# Editing a minibinder against a ricin B lectin domain protein

The target, a ricin B lectin domain-containing protein from Kitasatospora: MIGGAVLALTMTTAPAASAQPEGRVGQIQNLHFGRCLAVNPDQTVGLGPCVPVPPFLWDVPSEGTGQVRSLAANACLTDVDTSNPWGHAVLLPCTGDLRQVWEFTGPDGPFIKNVLTGRYLKANDSEGVYVGSQTGSHPEWAVR

The starting minibinder, 63 residues long: MNYREYSKEDRIGIAIWLIKNIIKKASKGESKEEILKRILELIKELGLTVEEVIKGYKEEISQ

Folding the sequences together gives this model.
Amino acid sequence: MIGGAVLALTMTTAPAASAQPEGRVGQIQNLHFGRCLAVNPDQTVGLGPCVPVPPFLWDVPSEGTGQVRSLAANACLTDVDTSNPWGHAVLLPCTGDLRQVWEFTGPDGPFIKNVLTGRYLKANDSEGVYVGSQTGSHPEWAVR
Amino acid sequence: MNYREYSKEDRIGIAIWLIKNIIKKASKGESKEEILKRILELIKELGLTVEEVIKGYKEEISQ
């Protein structure tokens, strides 16, 4: 009995910026590179063009602290691998996990800190997105 | 994707991003011929020429 699997097609009709975000869909631009937080085709997190289409759009908290959800993946930015000084930010199903809660320093950024780990979202010259200390490679972002 | 909704500059940026991802994944055993075919199809689907994409990439790396 396998007839129920087709119902998934009806759930794929939600376009970018469509559900009920409280007006908080935007782009997360790295201020050094001028490129935007992106969900790559392999579902990894990296940098891409600042174009208003789902791989480059995020549902972000309106002020202060909350989840950062990819519109393309419908999944939440998550700080993992807490045994190292730096780690990867990955996409996992949105839950109540504190590894998915990010504190924004101010209304416009520039820092995005994981509430559980204290590590900051950063980008490096190889277009990698990771988490680490506030100093060093390019932790400044602008939510647009 | 309906590329007519986006500027040529945006489509070039998307093309470069997708090509980088194709190349990153291709190290897993795809032939070079298959990779090139996918890249050329992508460029065509975005309404671009190879020359436009190459120019955009050179500008990106010259910063």

The site combined short strands with loops. Target P49, V51, V53, P55 and F56 formed a nonpolar patch, beside the more polar stretch N40, P41 and D42. The binder laid its first helix across both.

All structures and outcomes here were predicted by computer, and none was tested experimentally. Each step edited the best design so far, called the parent.

## Step 1: M1→Q/D10→I/N21→F

Terminal M1 had no lasting contact. In helix 1, D10 lay against target V51, and N21 against target N40 and P41. The variant came out far ahead in the prediction and became the parent.

I10 stayed on V51, F21 extended to target D42, and Q1 remained free. Binder Y3 and L18 gained contacts with target V53 and P41, respectively. Nonpolar side chains plausibly covered the valine and proline better, although this step isolated no single edit.

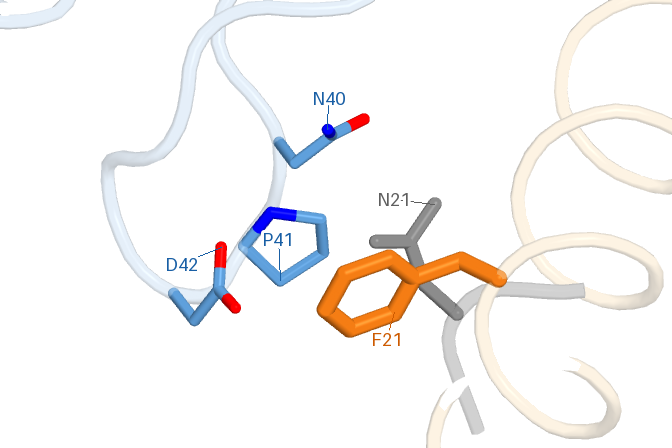
N21→F, with the old side chain gray, the new one orange, and target N40, P41 and D42 blue. In every panel, a dashed line is a polar contact in that particular model; only those that persist from model to model count as bonds in the text.

## Step 2: L18→F/F21→W

These helix 1 neighbours shared target P41, with F21 also touching N40 and D42. Enlarging both was expected to hurt greatly. No reliable binding arrangement emerged, perhaps because two larger rings crowded the same proline.

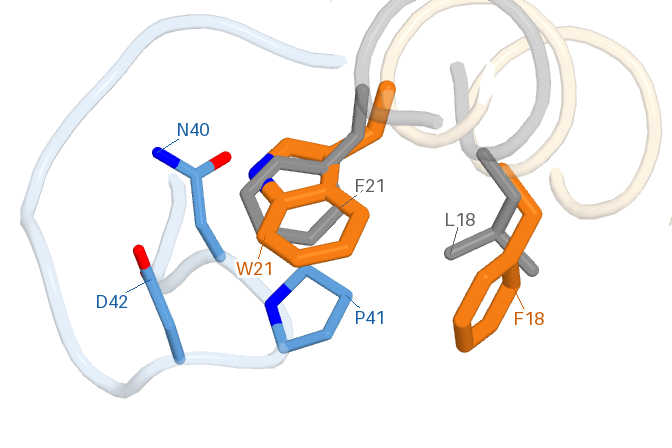
F21→W/L18→F beside target N40, P41 and D42.

## Step 3: I14→R/K20→R/F21→Y

Along helix 1, I14 touched target V53, K20 formed a salt bridge with target E127, and F21 covered target N40 to D42. The design ranked far lower and could not be placed with confidence. Putting a charged arginine into the nonpolar patch was one likely cost.

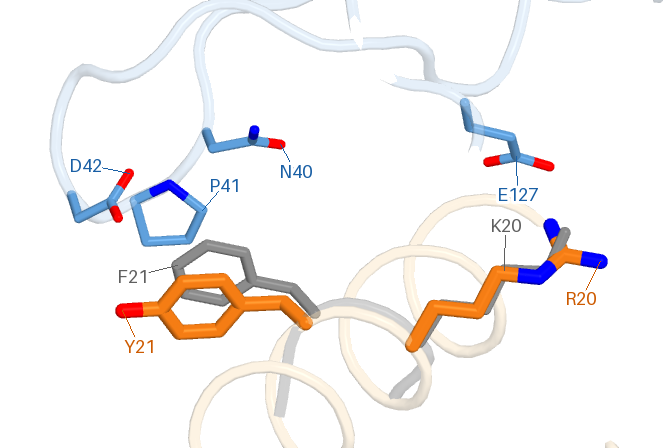
F21→Y/K20→R, overlaid on the parent's pose, near target N40, P41, D42 and E127.

## Step 4: G13→P/K28→P

G13 in helix 1 only grazed target P49, while K28 sat in a loop without a partner. The pair was expected to enhance affinity, and both edits were carried forward.

P13 rested on target P49 and V51, and binder I14 reached V51 too. Proline often disrupts helices, but here its ring may have filled space that glycine left empty. P28 made no steady contact, though it could have stiffened its loop.

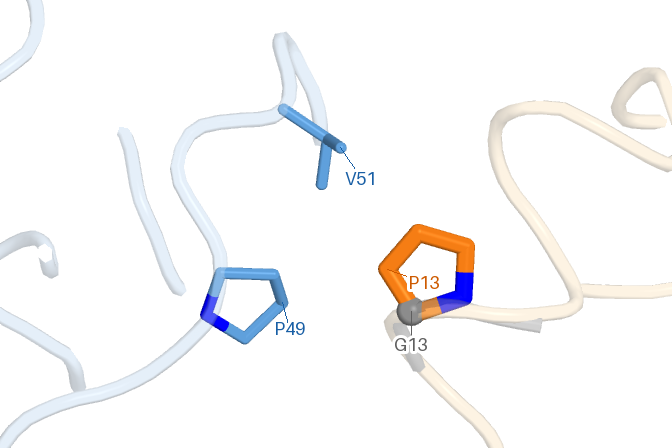
G13→P beside target P49 and V51.

## Step 5: Y3→G/P13→Q/I14→L

Y3, in the opening loop, touched target V53. P13 met target P49 and V51, and I14 spanned target V51, V53 and F56. This combination fell far behind in the prediction.

Q13 kept its partners, but G3 lost V53 and L14 lost V51. Binder W17 also lost its hydrogen bond to target N40, suggesting that altered packing had shifted the helix.

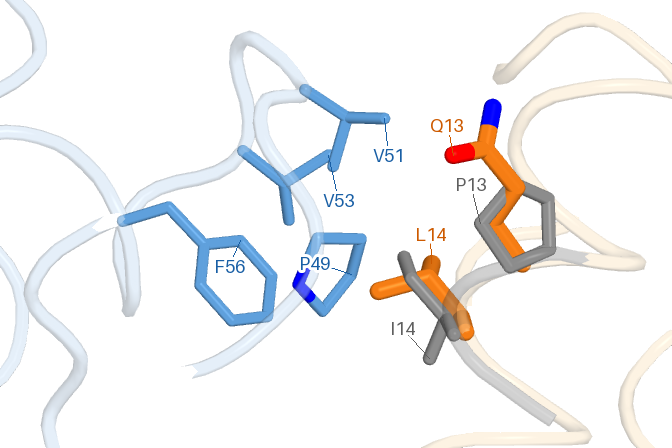
I14→L/P13→Q among target P49, V51, V53 and F56.

## Step 6: Q1→R/Y3→I/F21→W

In this parent, Q1 lay on target P55, Y3 on V53 and F21 across N40 to D42. The edits were expected to reduce affinity.

R1 lost contact and I3 merely brushed V53. W21 kept the same partners, but binder L18 left target P41, and binder K25 lost its salt bridge to D42. The larger ring may have displaced its neighbours.

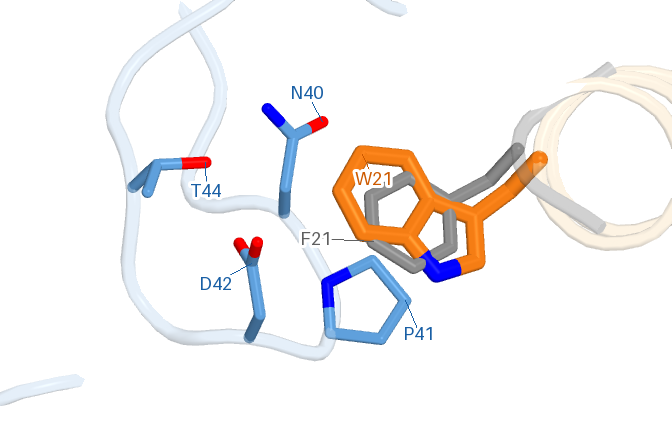
F21→W near target N40, P41, D42 and T44.

## Step 7: I14→L/L18→A/E60→Q

I14 sat in the nonpolar patch, L18 touched target P41, and E60 in helix 3 paired with target R35. The result ranked far below the parent.

L14 retained only target F56, while A18 and Q60 had no stable partners. Leucine branches farther from the backbone than isoleucine, so it may have fitted less well despite its equal size, but the other losses could also explain the drop.

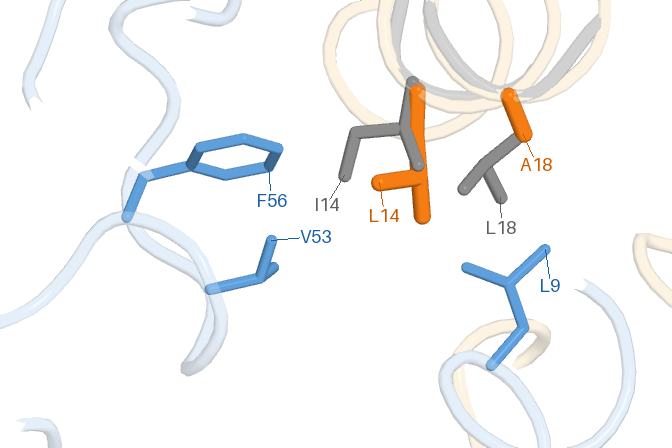
I14→L/L18→A, with the parent overlaid on the new pose, near target L9, V53 and F56.

## Step 8: I10→N/F21→Q

I10 touched target V51, and F21 covered target N40 to D42. The predicted ranking hardly moved, and the parent was kept.

N10 contacted target V51 and V53, Q21 hydrogen-bonded to N40, and binder Y6 reached target P54 and P55. These gains may have offset packing lost at binder positions 3, 13, 14 and 21.

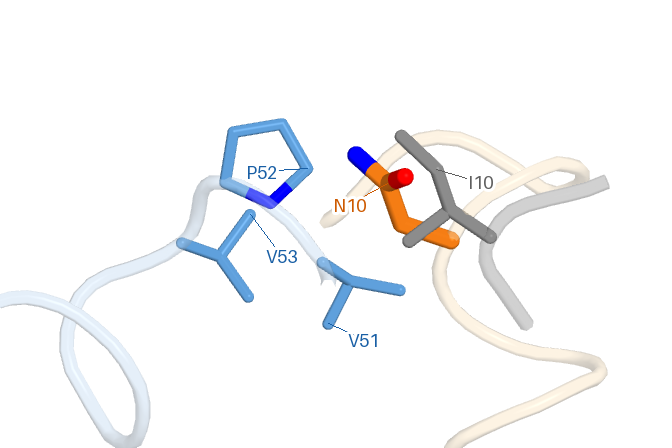
I10→N beside target V51, P52 and V53.

## Step 9: Q1→M/I10→N/K44→D

Q1 met target P55 and I10 met target V51, while K44 in helix 2 had no partner. The variant came out about level in the prediction and was not adopted.

M1 added target P54, N10 kept V51, and D44 stayed free. Position 10 apparently did not require a hydrophobic side chain.

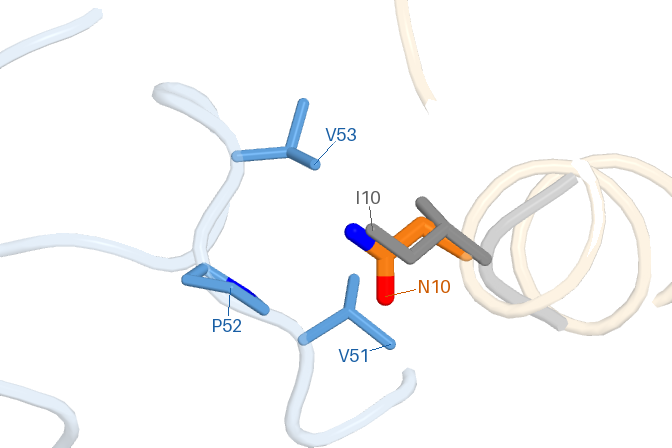
I10→N with target V51, P52 and V53.

## Step 10: Y3→E/I14→M/F21→Y

Y3 and I14 shared target V53 in the nonpolar patch, and F21 lay over target N40 to D42. A large reduction in affinity was predicted.

Y21 gained hydrogen bonds to D42, yet E3 lost V53, M14 lost target V51, and binder W17 lost its bond to N40. Exposed hydrogen bonds compete with water and probably could not repay the lost packing.

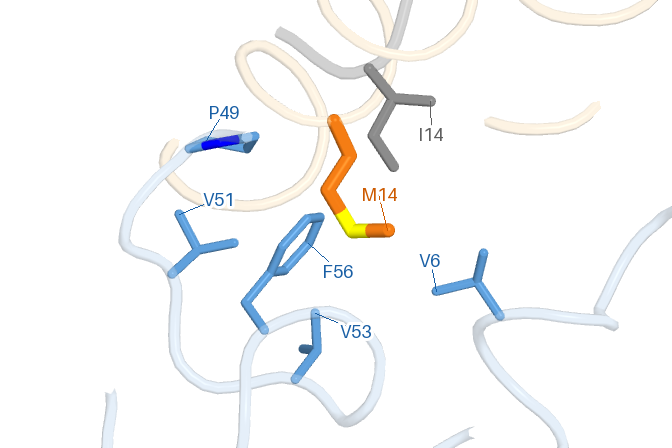
I14→M among target P49, V51, V53 and F56.

## Step 11: W17→Y/F21→Q

W17, central in helix 1, hydrogen-bonded to target N40 and touched P41, G48, P49 and F56. F21 shared N40 and P41. Replacing both was expected to hurt badly.

Y17 bonded to N40 and the target V39 backbone but lost P41, as did binder L18. Because Q21 had been tolerated in step 8, the smaller ring at position 17 was the likelier cause.

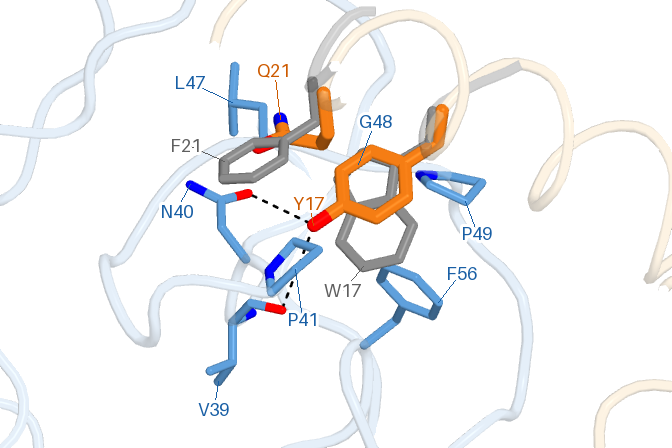
W17→Y/F21→Q near target V39, N40, P41, P49 and F56.

## Step 12: Y6→H/W17→L

Loop residue Y6 rested on target V53, while W17 bridged target N40 and the nonpolar patch. The variant ranked much lower, with no dependable placement. Leucine lacks both tryptophan's broad face and its hydrogen-bond donor, a plausible explanation, though H6 may have contributed.

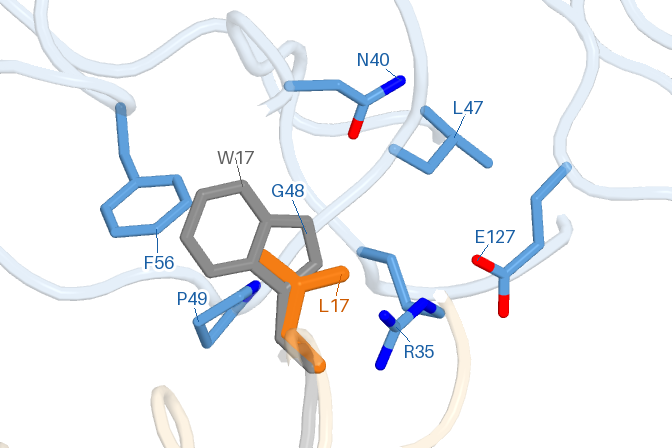
W17→L, overlaid on the parent's pose, near target N40, G48, P49 and F56.

## Step 13: Y3→K/L18→Q/K25→N

Y3 touched target V53, L18 touched target P41, and K25, late in helix 1, paired with target D42. The prediction put this design far behind.

K3 and N25 lost their partners, and Q18 only skimmed P41. Loosening both ends of the interface may explain why binder W17 moved its hydrogen bond from target N40 to the L47 backbone.

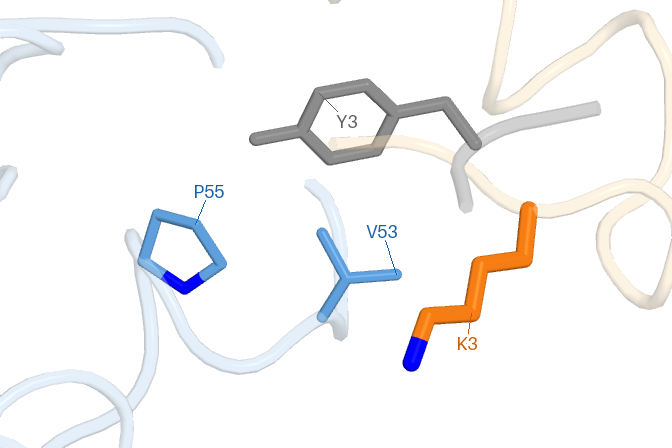
Y3→K beside target V53 and P55.

## Step 14: P13→M/I14→M

P13 and I14 together covered target P49, V51, V53 and F56. The two methionines were expected to reduce affinity.

M13 kept its contacts, but M14 lost V51, and the bond from binder W17 to target N40 disappeared. Flexible chains may have positioned the helix less precisely than compact ones.

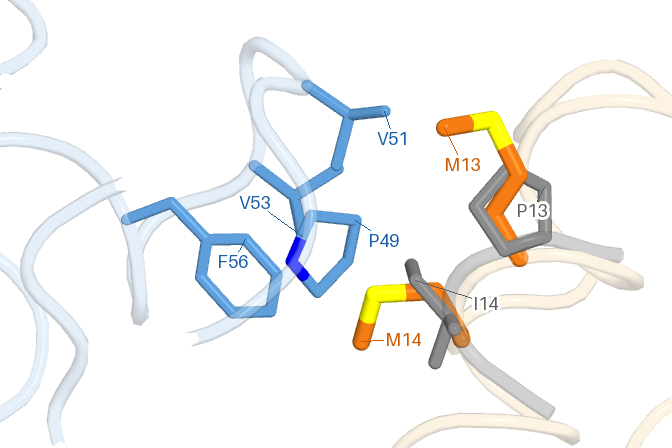
I14→M/P13→M among target P49, V51, V53 and F56.

## Step 15: I10→D/F21→Q/L40→M

I10 met target V51 and F21 covered target N40 to D42, whereas binder L40, in helix 2, had no partner. This design ranked lower.

D10 still touched V51 and Q21 bonded to N40, but binder L18 lost target P41. Comparison with step 8 suggested that a charge beside V51 cost more than a neutral amide, although M40 was not tested alone.

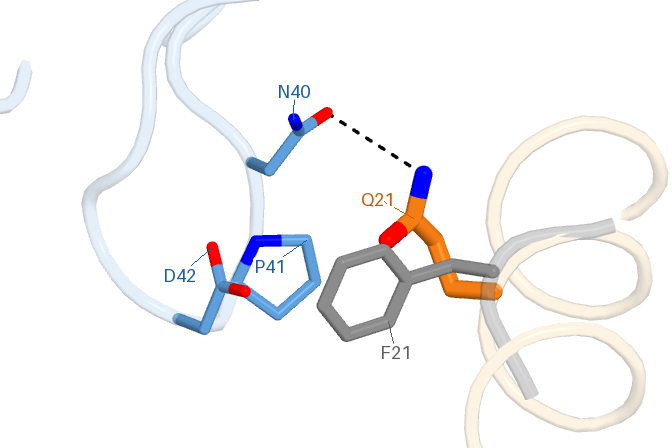
F21→Q beside target N40, P41 and D42.

## Step 16: W17→Y/F21→T/K24→S

W17 and F21 both lay on target N40 and P41, and K24, farther along helix 1, grazed target S126. Shrinking all three was expected to hurt substantially.

Y17 kept the N40 bond but lost P41, which T21 scarcely reached, and S24 had no partner. Leaving that proline less covered was a likely cost.

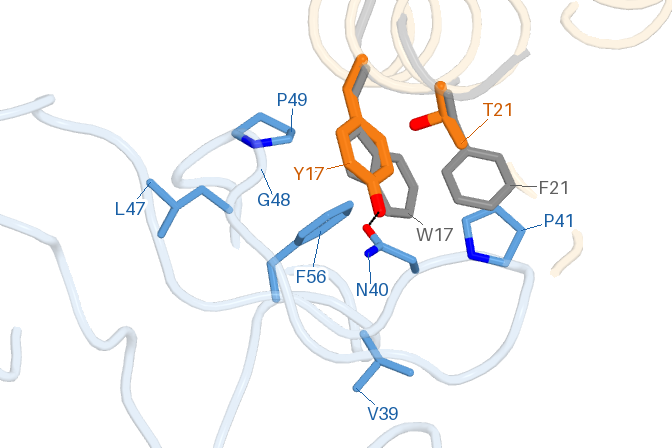
W17→Y/F21→T near target N40, P41, G48, P49 and F56.

## Step 17: I10→L/L18→F/K24→R

I10 touched target V51, L18 touched target P41, and K24 just reached target S126. The variant came out behind in the prediction.

L10 and F18 kept those partners, and R24 gained a salt bridge to target E127. The contacts did not explain the decline.

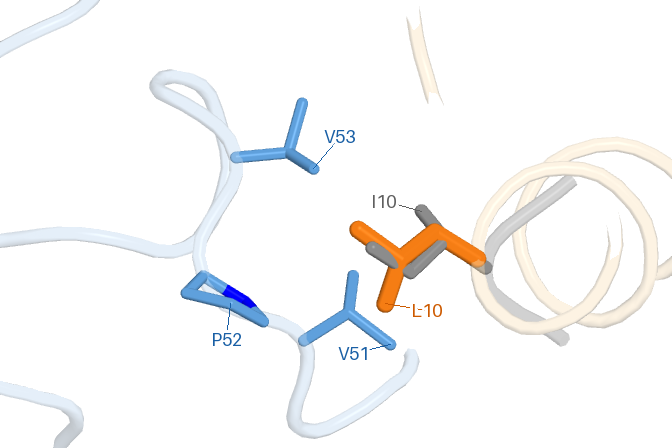
I10→L beside target V51, P52 and V53.

## Step 18: I14→K/E60→A

I14 lay among target V51, V53 and F56, and E60 paired with target R35. The design ranked far lower, and its position on the target was uncertain. As in step 3, burying a charge was probably costly, and alanine could not preserve the salt bridge.

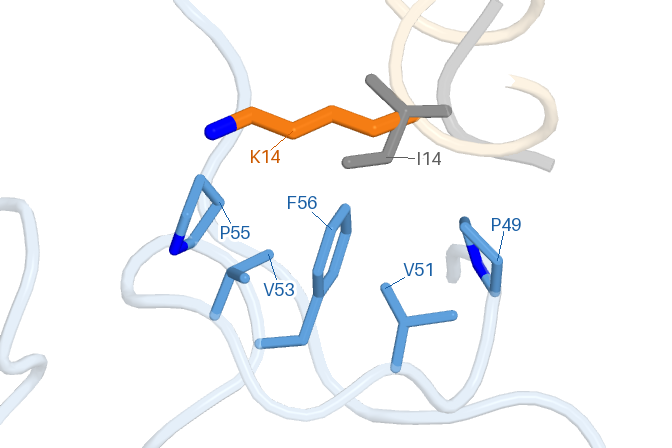
I14→K among target P49, V51, V53, P55 and F56.

## Step 19: P13→V/K25→Y

P13 rested on target P49 and V51, while K25 paired with target D42. These edits were expected to reduce affinity sharply. No trustworthy arrangement was found, so losing the proline's shape or the lysine's charge remained only possible explanations.

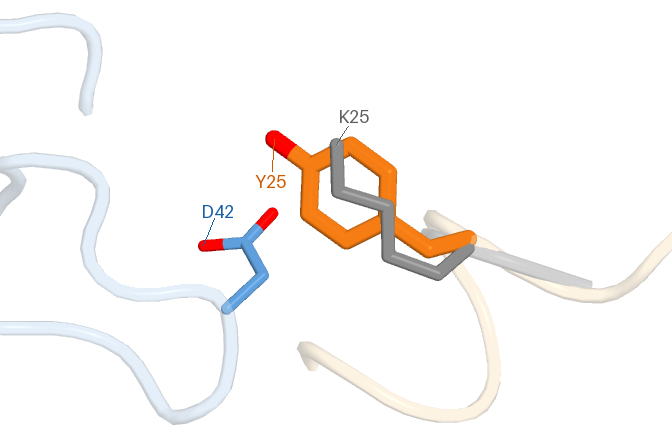
K25→Y, overlaid on the parent's pose, beside target D42.

## The final design and what this target wants

The best design came from step 4, carried M1→Q/D10→I/G13→P/N21→F/K28→P, and ranked far above the start, with a confidently predicted interface.

Its sequence: QNYREYSKEIRIPIAIWLIKFIIKKASPGESKEEILKRILELIKELGLTVEEVIKGYKEEISQ

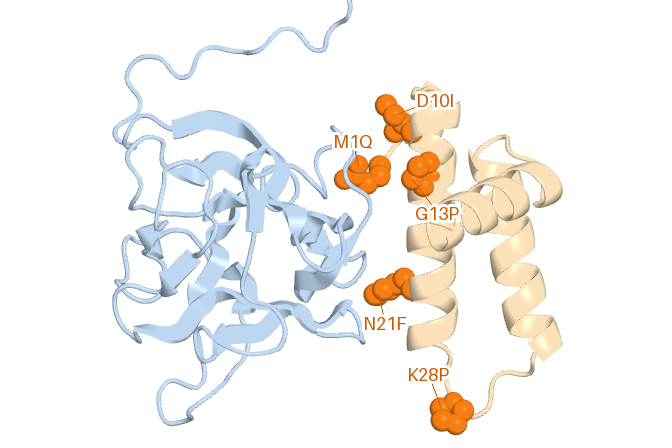
The final complex, with the target pale blue, the binder pale orange, and side chains changed from the start as orange spheres.

The predictions favored a helix with tryptophan at position 17, hydrogen-bonding to target N40 while spanning P41 to F56. They also favored compact P13 and I14 against the target's nonpolar patch, and L18 and F21 over target P41. Around this core, binder Y3 and Y6 covered target V53, while binder K25 and E60 paired with target D42 and R35. Position 10 accepted isoleucine or asparagine, and glutamine at 21 was tolerated alongside the latter.

Because edits always came in groups, individual preferences remain inferences. The predictions argued against charge at 14, smaller residues at 17, larger rings at 18 and 21, and trading nonpolar packing for extra hydrogen bonds.